# Refining a nanobody against a Streptomyces peptidoglycan-binding protein

The starting design is a 119-residue nanobody (VHH) that rests its three CDR loops and part of its framework against the target, a peptidoglycan-binding protein from Streptomyces. All structures and binding outcomes here are computed, not measured.

Target sequence, possibly a single domain of the protein: MLREGAGGPEVVELQERLRQLAVYPGPEDGRYDTDVRDAVARYQRTYGVAGDPVGVYGAPTRASLESRTQAP

Starting nanobody: QLQLQESGPGLVKPSETLSLTCTVSGGSISGENDIWGWIRQPPGKGLEWIGHIFNLENTDYEPSLENRVTISVDTSKNQFSLKLSSVTAADTAVYYCARSRMFSSDGHRGQGTLVTVSS

In silico complex, binder last:
């Protein structure tokens, strides 16, 4: 589970996958900031992901995002 | 291969409507689960998400722009568009169109087009 304030390689992968979907235009800098939170929320809204708090990258959101993007 | 190209006026007067078109070639805009979006980069700043359309009808916009932005699709021309009303100098930026499904490289984003808002 990743949320605002998180950092490191898993956040870099999240950012890269969100860029593949054009919901996150920012850098792949490994920082889960407000821009990443907002992009996760856009993803969840667009694809109807339930089971995670809005803007939080938990298991349901991760499973959905990974099914639609290519692993880096 | 899928390609995206922005077109529209490079100069727009304050208070008027910025209107851009993205032409899609090498693939169909009508695919399910595709997000077709607009992003921009103001001078000296990072990229900003403007909005997108999903499945040809489900739009989502940046909250600060929501009252001024419309994204629409013309499937007969294989195009989607951006209209941004009531522009000011703050809307000067390079505007890019993008497709989500194959957005793993810059090859699935247009080259960008500069729009200057000036008298």

Numbering runs sequentially along each chain, not by an antibody scheme. The binder's Ile35 (CDR1) and Phe54 (CDR2) lie against Thr46 and Tyr47 on a target helix, and its His52 hydrogen-bonds to that threonine. Binder Asp60 and Glu62 form salt bridges with target Arg45 and Arg42, respectively. Framework residues Ile39, Leu47 and Trp49 gather around Pro25 in a target loop, while Ser100 in CDR3 meets target Leu21.

Each trial makes replacements in the best design so far, called the template, and is compared with it.

## Trial 1: F54Y + R101W

Does the F54Y + R101W variant bind less well than the template?

Result: Yes, it is predicted to bind less well. Tyrosine adds a hydroxyl to the ring lying against target Thr46 and Tyr47, and tryptophan replaces a CDR3 arginine that grazes target Gln20. The variant cannot be placed reliably, so contacts do not explain the loss.

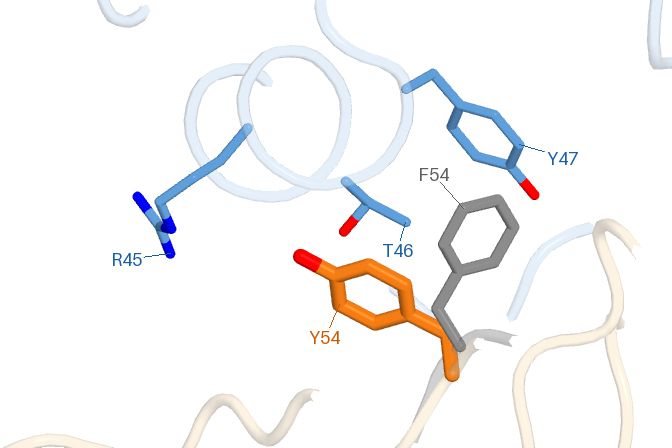
F54Y beside target Arg45, Thr46 and Tyr47, with the old side chain gray, the new one orange and target residues blue. Dashes in these pictures mark polar contacts in a single prediction; the text follows the consensus of the predictions, so the two can differ.

## Trial 2: D60L + S100G

True or false: D60L + S100G would cost the binder some binding.

Result: False; predicted binding improves greatly, and this becomes the template. In CDR2, Leu60 trades the salt bridge to target Arg45 for packing against Arg42 and Arg45, whose long hydrocarbon stems may suit a nonpolar neighbor. Binder Gly100 gives up serine's packing on target Leu21 and only skims Gln20, Leu21 and Ala22, perhaps letting CDR3 settle more comfortably. Either replacement could supply the gain.

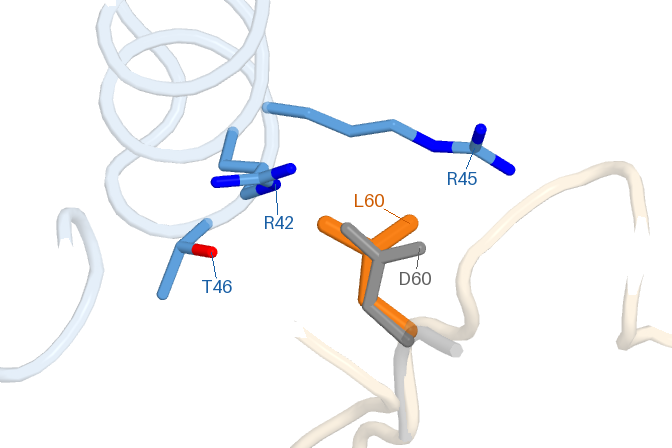
D60L beside target Arg42, Arg45 and Thr46.

## Trial 3: L60N + S104I

Might L60N + S104I make this a weaker binder?

Result: Yes, far weaker in the prediction, with no dependable pose. Asparagine puts a polar amide where leucine lies along target Arg42 and Arg45, and isoleucine enlarges a CDR3 residue at the fringe of target Gln20 and Gln70. Lost nonpolar packing is one possible cause.

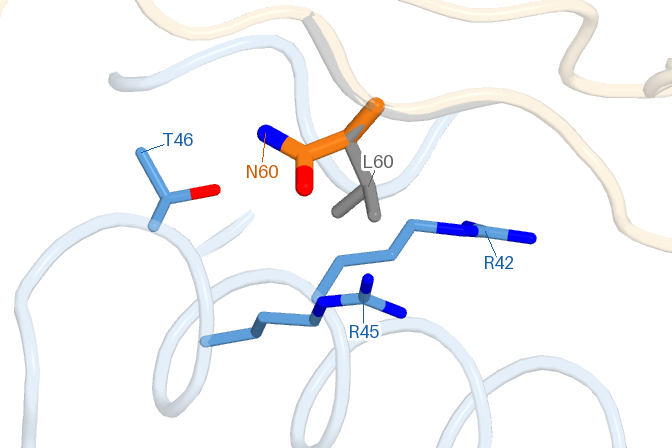
L60N overlaid on the template's pose, with target Arg42, Arg45 and Thr46.

## Trial 4: G100W + R101E

Is G100W + R101E something I'd regret ordering?

Result: Probably; computed binding gets much worse, and the placement is uncertain. Tryptophan may not fit where glycine skims target Gln20, Leu21 and Ala22, while glutamate reverses the charge at the next binder position.

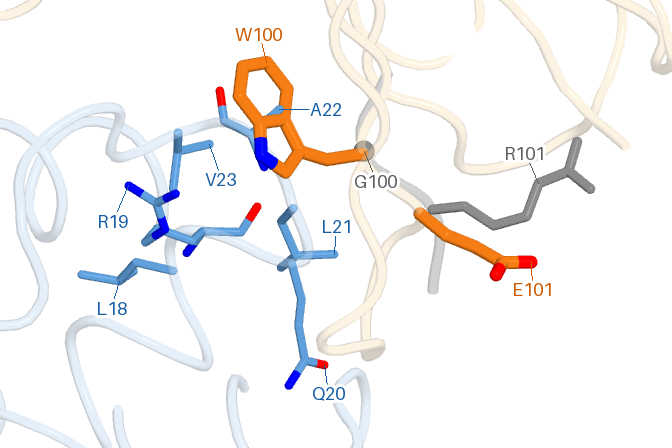
G100W + R101E overlaid on the template's pose, with target Leu18 through Val23.

## Trial 5: G100Y + F103Q

Does G100Y + F103Q bind less well than the template?

Result: Yes, it is modelled to bind far less well. The template's Phe103, in CDR3, nestles against target Ser67 and Arg68, with backbone hydrogen bonds to Arg68 and Gln70. Glutamine removes that hydrophobic ring, and tyrosine may crowd binder position 100. No convincing pose emerges to separate these explanations.

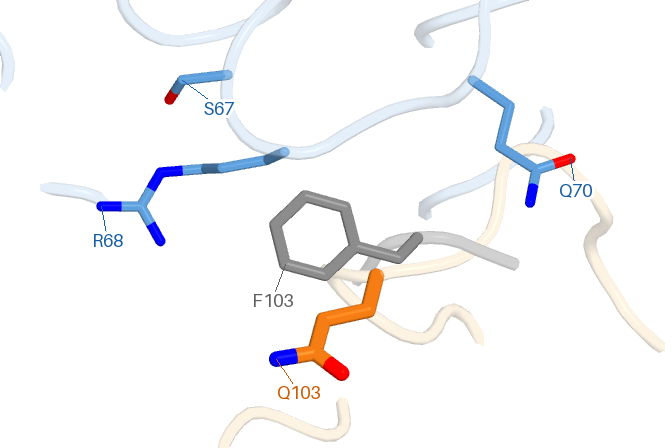
F103Q overlaid on the template's pose, with target Ser67, Arg68 and Gln70.

## Trial 6: L60I + F103Y

True or false: L60I + F103Y would cost some binding.

Result: True, predicted binding falls. Binder Ile60, branched nearer the backbone than leucine, contacts target Arg45 and Thr46 instead of Arg42 and Arg45. Binder Tyr103 keeps phenylalanine's contacts and adds a hydrogen bond to the backbone of target Ser67. An extra hydrogen bond thus need not mean a better design.

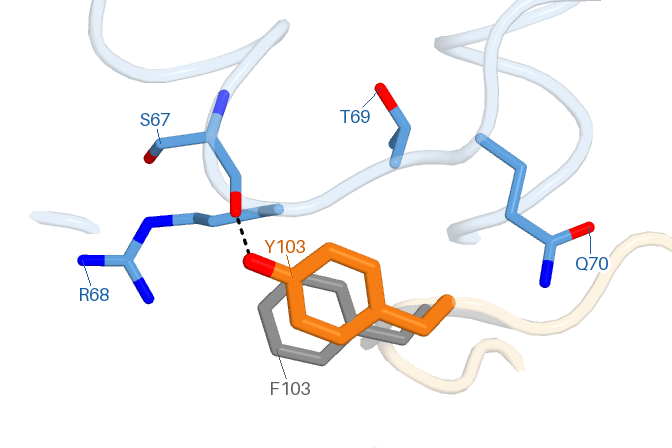
F103Y beside target Ser67, Arg68, Thr69 and Gln70.

## Trial 7: A98V + S105D

Could you tell me whether A98V + S105D weakens the binder?

Result: Not weaker; it is predicted to be stronger, and becomes the template. At the base of CDR3, Val98 presses against Ala22 in a target loop, which the smaller alanine hardly reaches. Binder Asp105, like the serine before it, only brushes target Gln20 and Gln70. Filling a small gap could explain the gain, but the added charge may also contribute.

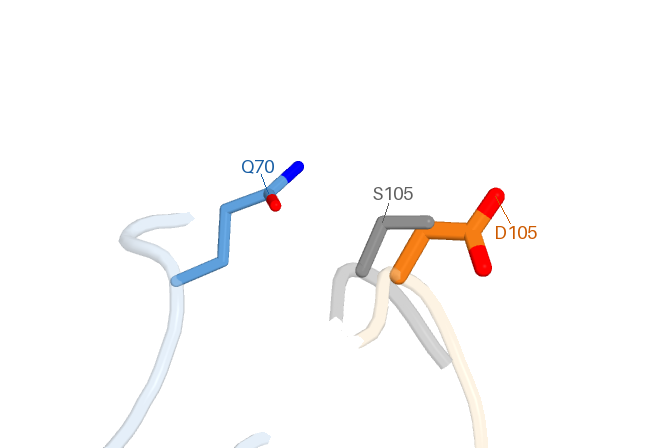
S105D beside target Gln70.

## Trial 8: F103V + D105W

Would I regret ordering F103V + D105W?

Result: Probably; expected binding drops sharply, and no trustworthy pose remains. Valine may be too short to replace a ring that now spans target Ser67 through Gln70. Tryptophan also swaps a small charged residue for a bulky one near target Gln20 and Gln70.

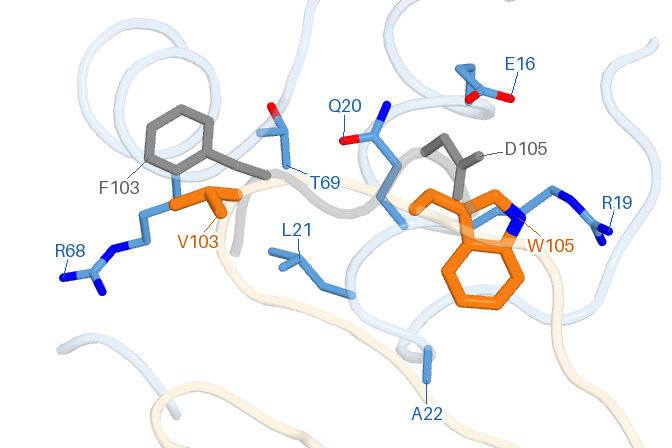
F103V + D105W with target residues including Gln20, Arg68 and Thr69.

## Trial 9: F54L + F103Y

Does the F54L + F103Y variant bind less well than the template?

Result: Yes, far less well by prediction. Binder Leu54 still touches target Thr46 and Tyr47, though without an aromatic face. Binder Tyr103 hydrogen-bonds to the backbone of target Ser67 and stays against Thr69 and Gln70, but loses the packing on Ser67 and Arg68 and the backbone bond to Arg68. The same tyrosine keeps those contacts in trial 6, so its fit appears to depend on the rest of the binder.

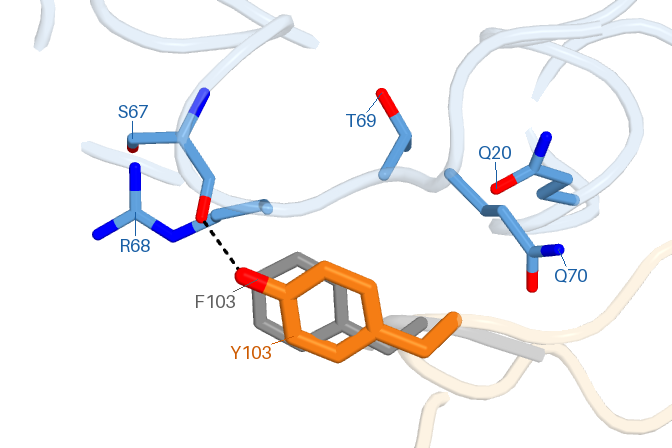
F103Y with target Gln20 and Ser67 through Gln70.

## Trial 10: I35H + F54W

True or false: I35H + F54W would sacrifice some binding.

Result: True, and the computed loss is large. Binder His35 keeps isoleucine's contact with target Tyr47, reaches Leu21, and hydrogen-bonds to Tyr47 and the Leu21 backbone. Binder Trp54 shifts from target Thr46 and Tyr47 to Arg45 and Thr46, bonding to the Thr46 backbone.

Elsewhere, binder Ile39 and His52 lose their packing on target Pro25 and Thr46, respectively, and binder Phe103 loses its backbone bond to target Arg68. The local gains seem to come at the expense of the overall fit.

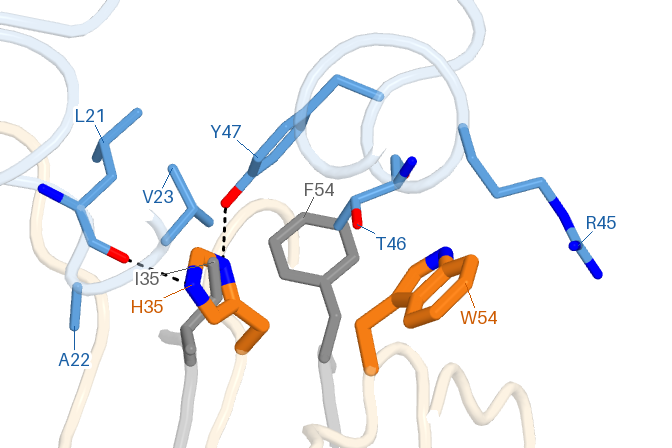
I35H + F54W with target Leu21 through Val23 and Arg45 through Tyr47.

## Trial 11: V98A + R101K

Might V98A + R101K make the nanobody a weaker binder?

Result: Yes, it is predicted to be much weaker, with no reliable placement. Alanine removes the methyl groups that reach target Ala22. Lysine keeps the charge near target Gln20 and Leu21 but lacks arginine's flat, hydrogen-bonding head. Earlier templates dock with Ala98, which hints that binder Arg101 matters more than its faint contacts suggest.

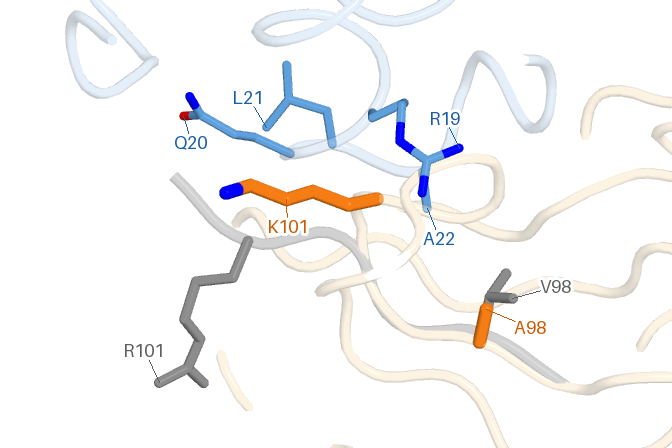
V98A + R101K overlaid on the template's pose, with target Arg19 through Ala22.

## Trial 12: G100Q + G107L

Is G100Q + G107L an order I'd regret, binding-wise?

Result: Probably; modelled binding is far worse, and the pose is unresolved. Both CDR3 glycines lie lightly against the target, Gly100 by its Gln20 through Ala22 and Gly107 by its Arg19 and Gln20. Side chains here could crowd that surface or restrict the loop's shape.

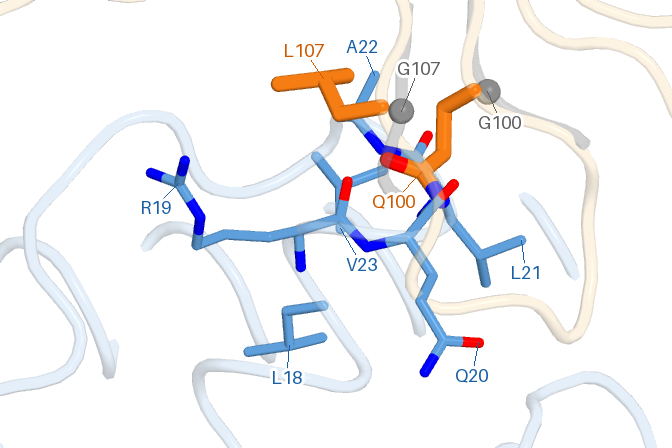
G100Q + G107L overlaid on the template's pose, with target Leu18 through Val23.

## Trial 13: F103L + D106K

Does F103L + D106K bind less well than the template?

Result: No, it is predicted to bind about as well, and the template stays unchanged. Binder Leu103 keeps the backbone bond to target Arg68, rests against Arg68 and Thr69, and makes a backbone hydrogen bond to Gln70. Binder Lys106 only grazes target Gln20, where aspartate grazes Arg19 and Gln20. Together, a nonaromatic hydrophobe and a peripheral charge reversal appear tolerable.

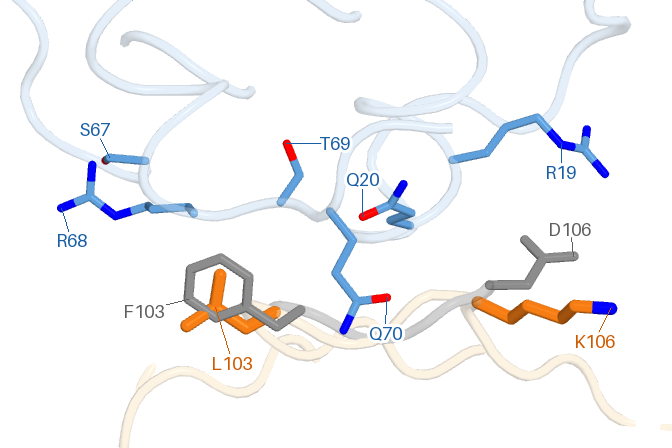
F103L + D106K with target Arg19, Gln20 and Ser67 through Gln70.

## Trial 14: G100S + F103Y

True or false: G100S + F103Y would cost the binder some binding.

Result: True; predicted binding falls steeply, leaving no credible pose. Serine restores the starting side chain near target Leu21, and tyrosine adds a hydroxyl by target Ser67 through Gln70. Each residue allows a pose in another design, so neither can be blamed alone.

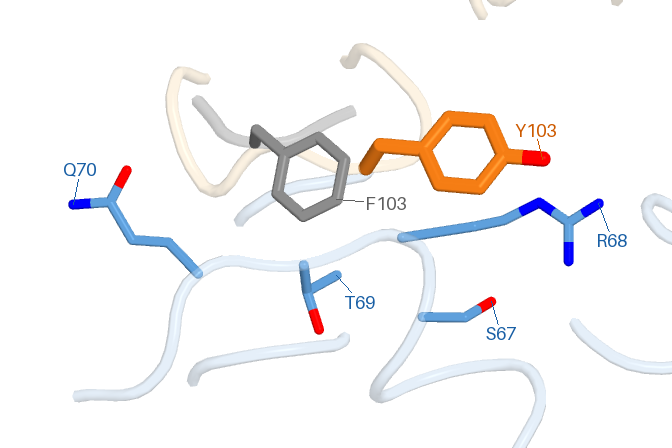
F103Y overlaid on the template's pose, with target Ser67 through Gln70.

## Trial 15: L60T + G100F

Could you tell me if L60T + G100F weakens binding?

Result: Yes, it is expected to weaken greatly. Threonine offers target Arg42 and Arg45 less nonpolar surface than leucine, and phenylalanine brings a ring to the glycine site beside target Leu21. Without a reliable pose, poorer packing and crowding remain inferences.

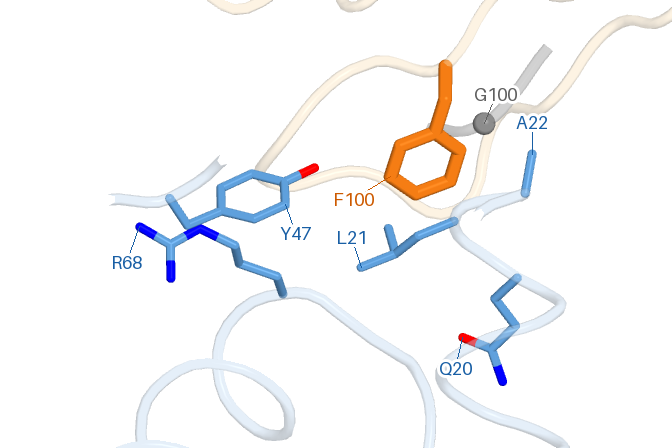
G100F with target Gln20, Leu21, Ala22, Tyr47 and Arg68.

## Trial 16: R99M + R101L

Would I regret ordering R99M + R101L?

Result: Probably; computed binding is much worse, with no settled placement. Binder Arg99 scarcely reaches target Ala22, and binder Arg101 only brushes target Gln20 and Leu21, so direct contacts explain little. Making both nonpolar might disturb the shape of CDR3.

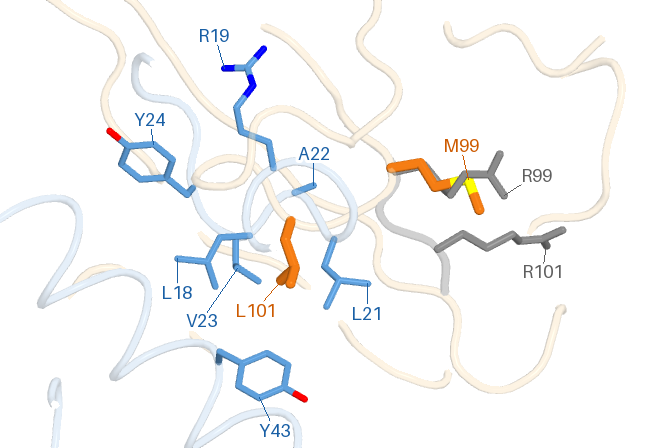
R99M + R101L overlaid on the template's pose, with target residues including Leu21, Ala22 and Tyr43.

## Trial 17: H52S + G100N

Does the H52S + G100N variant bind less well than the template?

Result: Yes, far less well in the prediction, and its position on the target is unclear. Serine may be too short to reproduce histidine's hydrogen bond and packing with target Thr46. Asparagine adds a side chain near target Gln20 through Ala22, where room may be scarce.

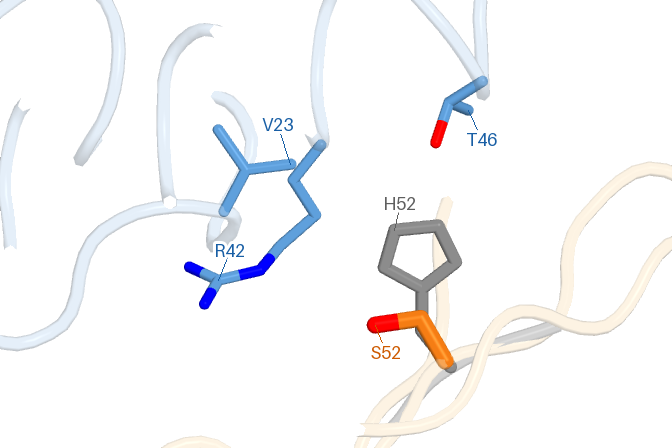
H52S overlaid on the template's pose, with target Val23, Arg42 and Thr46.

## Trial 18: F54M + L60R

True or false: F54M + L60R would cost some binding.

Result: True; the predicted loss is large, and no dependable pose is found. Methionine removes the ring against target Thr46 and Tyr47. Arginine brings positive charge beside target Arg42 and Arg45, which may repel it.

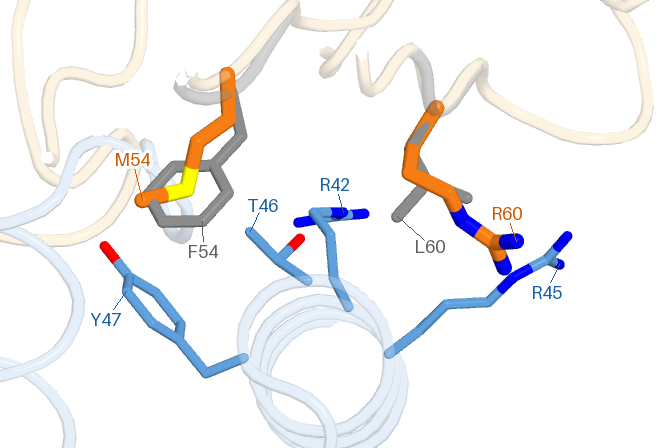
F54M + L60R overlaid on the template's pose, with target Arg42, Arg45, Thr46 and Tyr47.

## The final design: D60L + A98V + S100G + S105D

The best design is the template from trial 7, which also carries the replacements from trial 2. It is predicted to bind far better than the starting nanobody, and its interface is modelled with confidence.

Final sequence: QLQLQESGPGLVKPSETLSLTCTVSGGSISGENDIWGWIRQPPGKGLEWIGHIFNLENTLYEPSLENRVTISVDTSKNQFSLKLSSVTAADTAVYYCVRGRMFSDDGHRGQGTLVTVSS

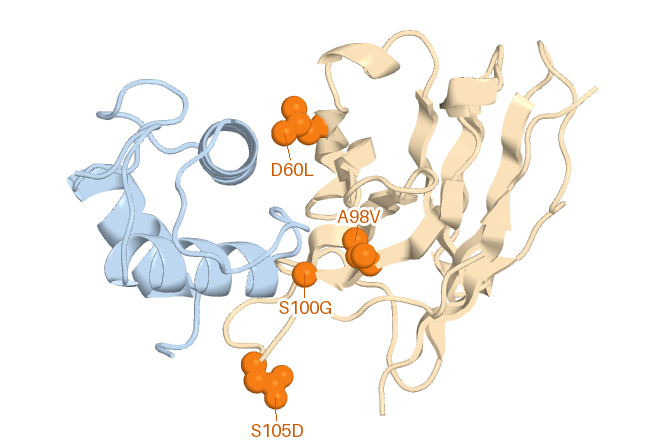
The whole final complex, with the target pale blue, the binder pale orange and side chains that differ from the start as orange spheres.

## What this target wants from a binder

Because replacements come in pairs, preferences at single positions are inferences. Along the target helix from Arg42 to Tyr47, the predictions favor binder Ile35 and Phe54 for nonpolar packing, His52 for its hydrogen bond, and Leu60 against the arginine stems. Variants with polar, charged or differently branched residues at position 60 all fare worse. The hydrophobic framework residues Ile39, Leu47 and Trp49 cover target Pro25, though no trial tests them.

In CDR3, the predictions favor a compact valine at 98 against target Ala22 and glycine at 100. Binder Met102 rests on target Arg68, and position 103 suits a hydrophobic residue that preserves the backbone bond to that arginine: phenylalanine, or leucine when paired with D106K. Charged residues appear acceptable at the peripheral binder positions 105 and 106.

The predictions argue against adding a side chain at binder position 100, replacing its Phe54 or Arg101, or putting tyrosine, glutamine or valine at 103. Above all, they favor keeping the whole interface seated over gaining local hydrogen bonds.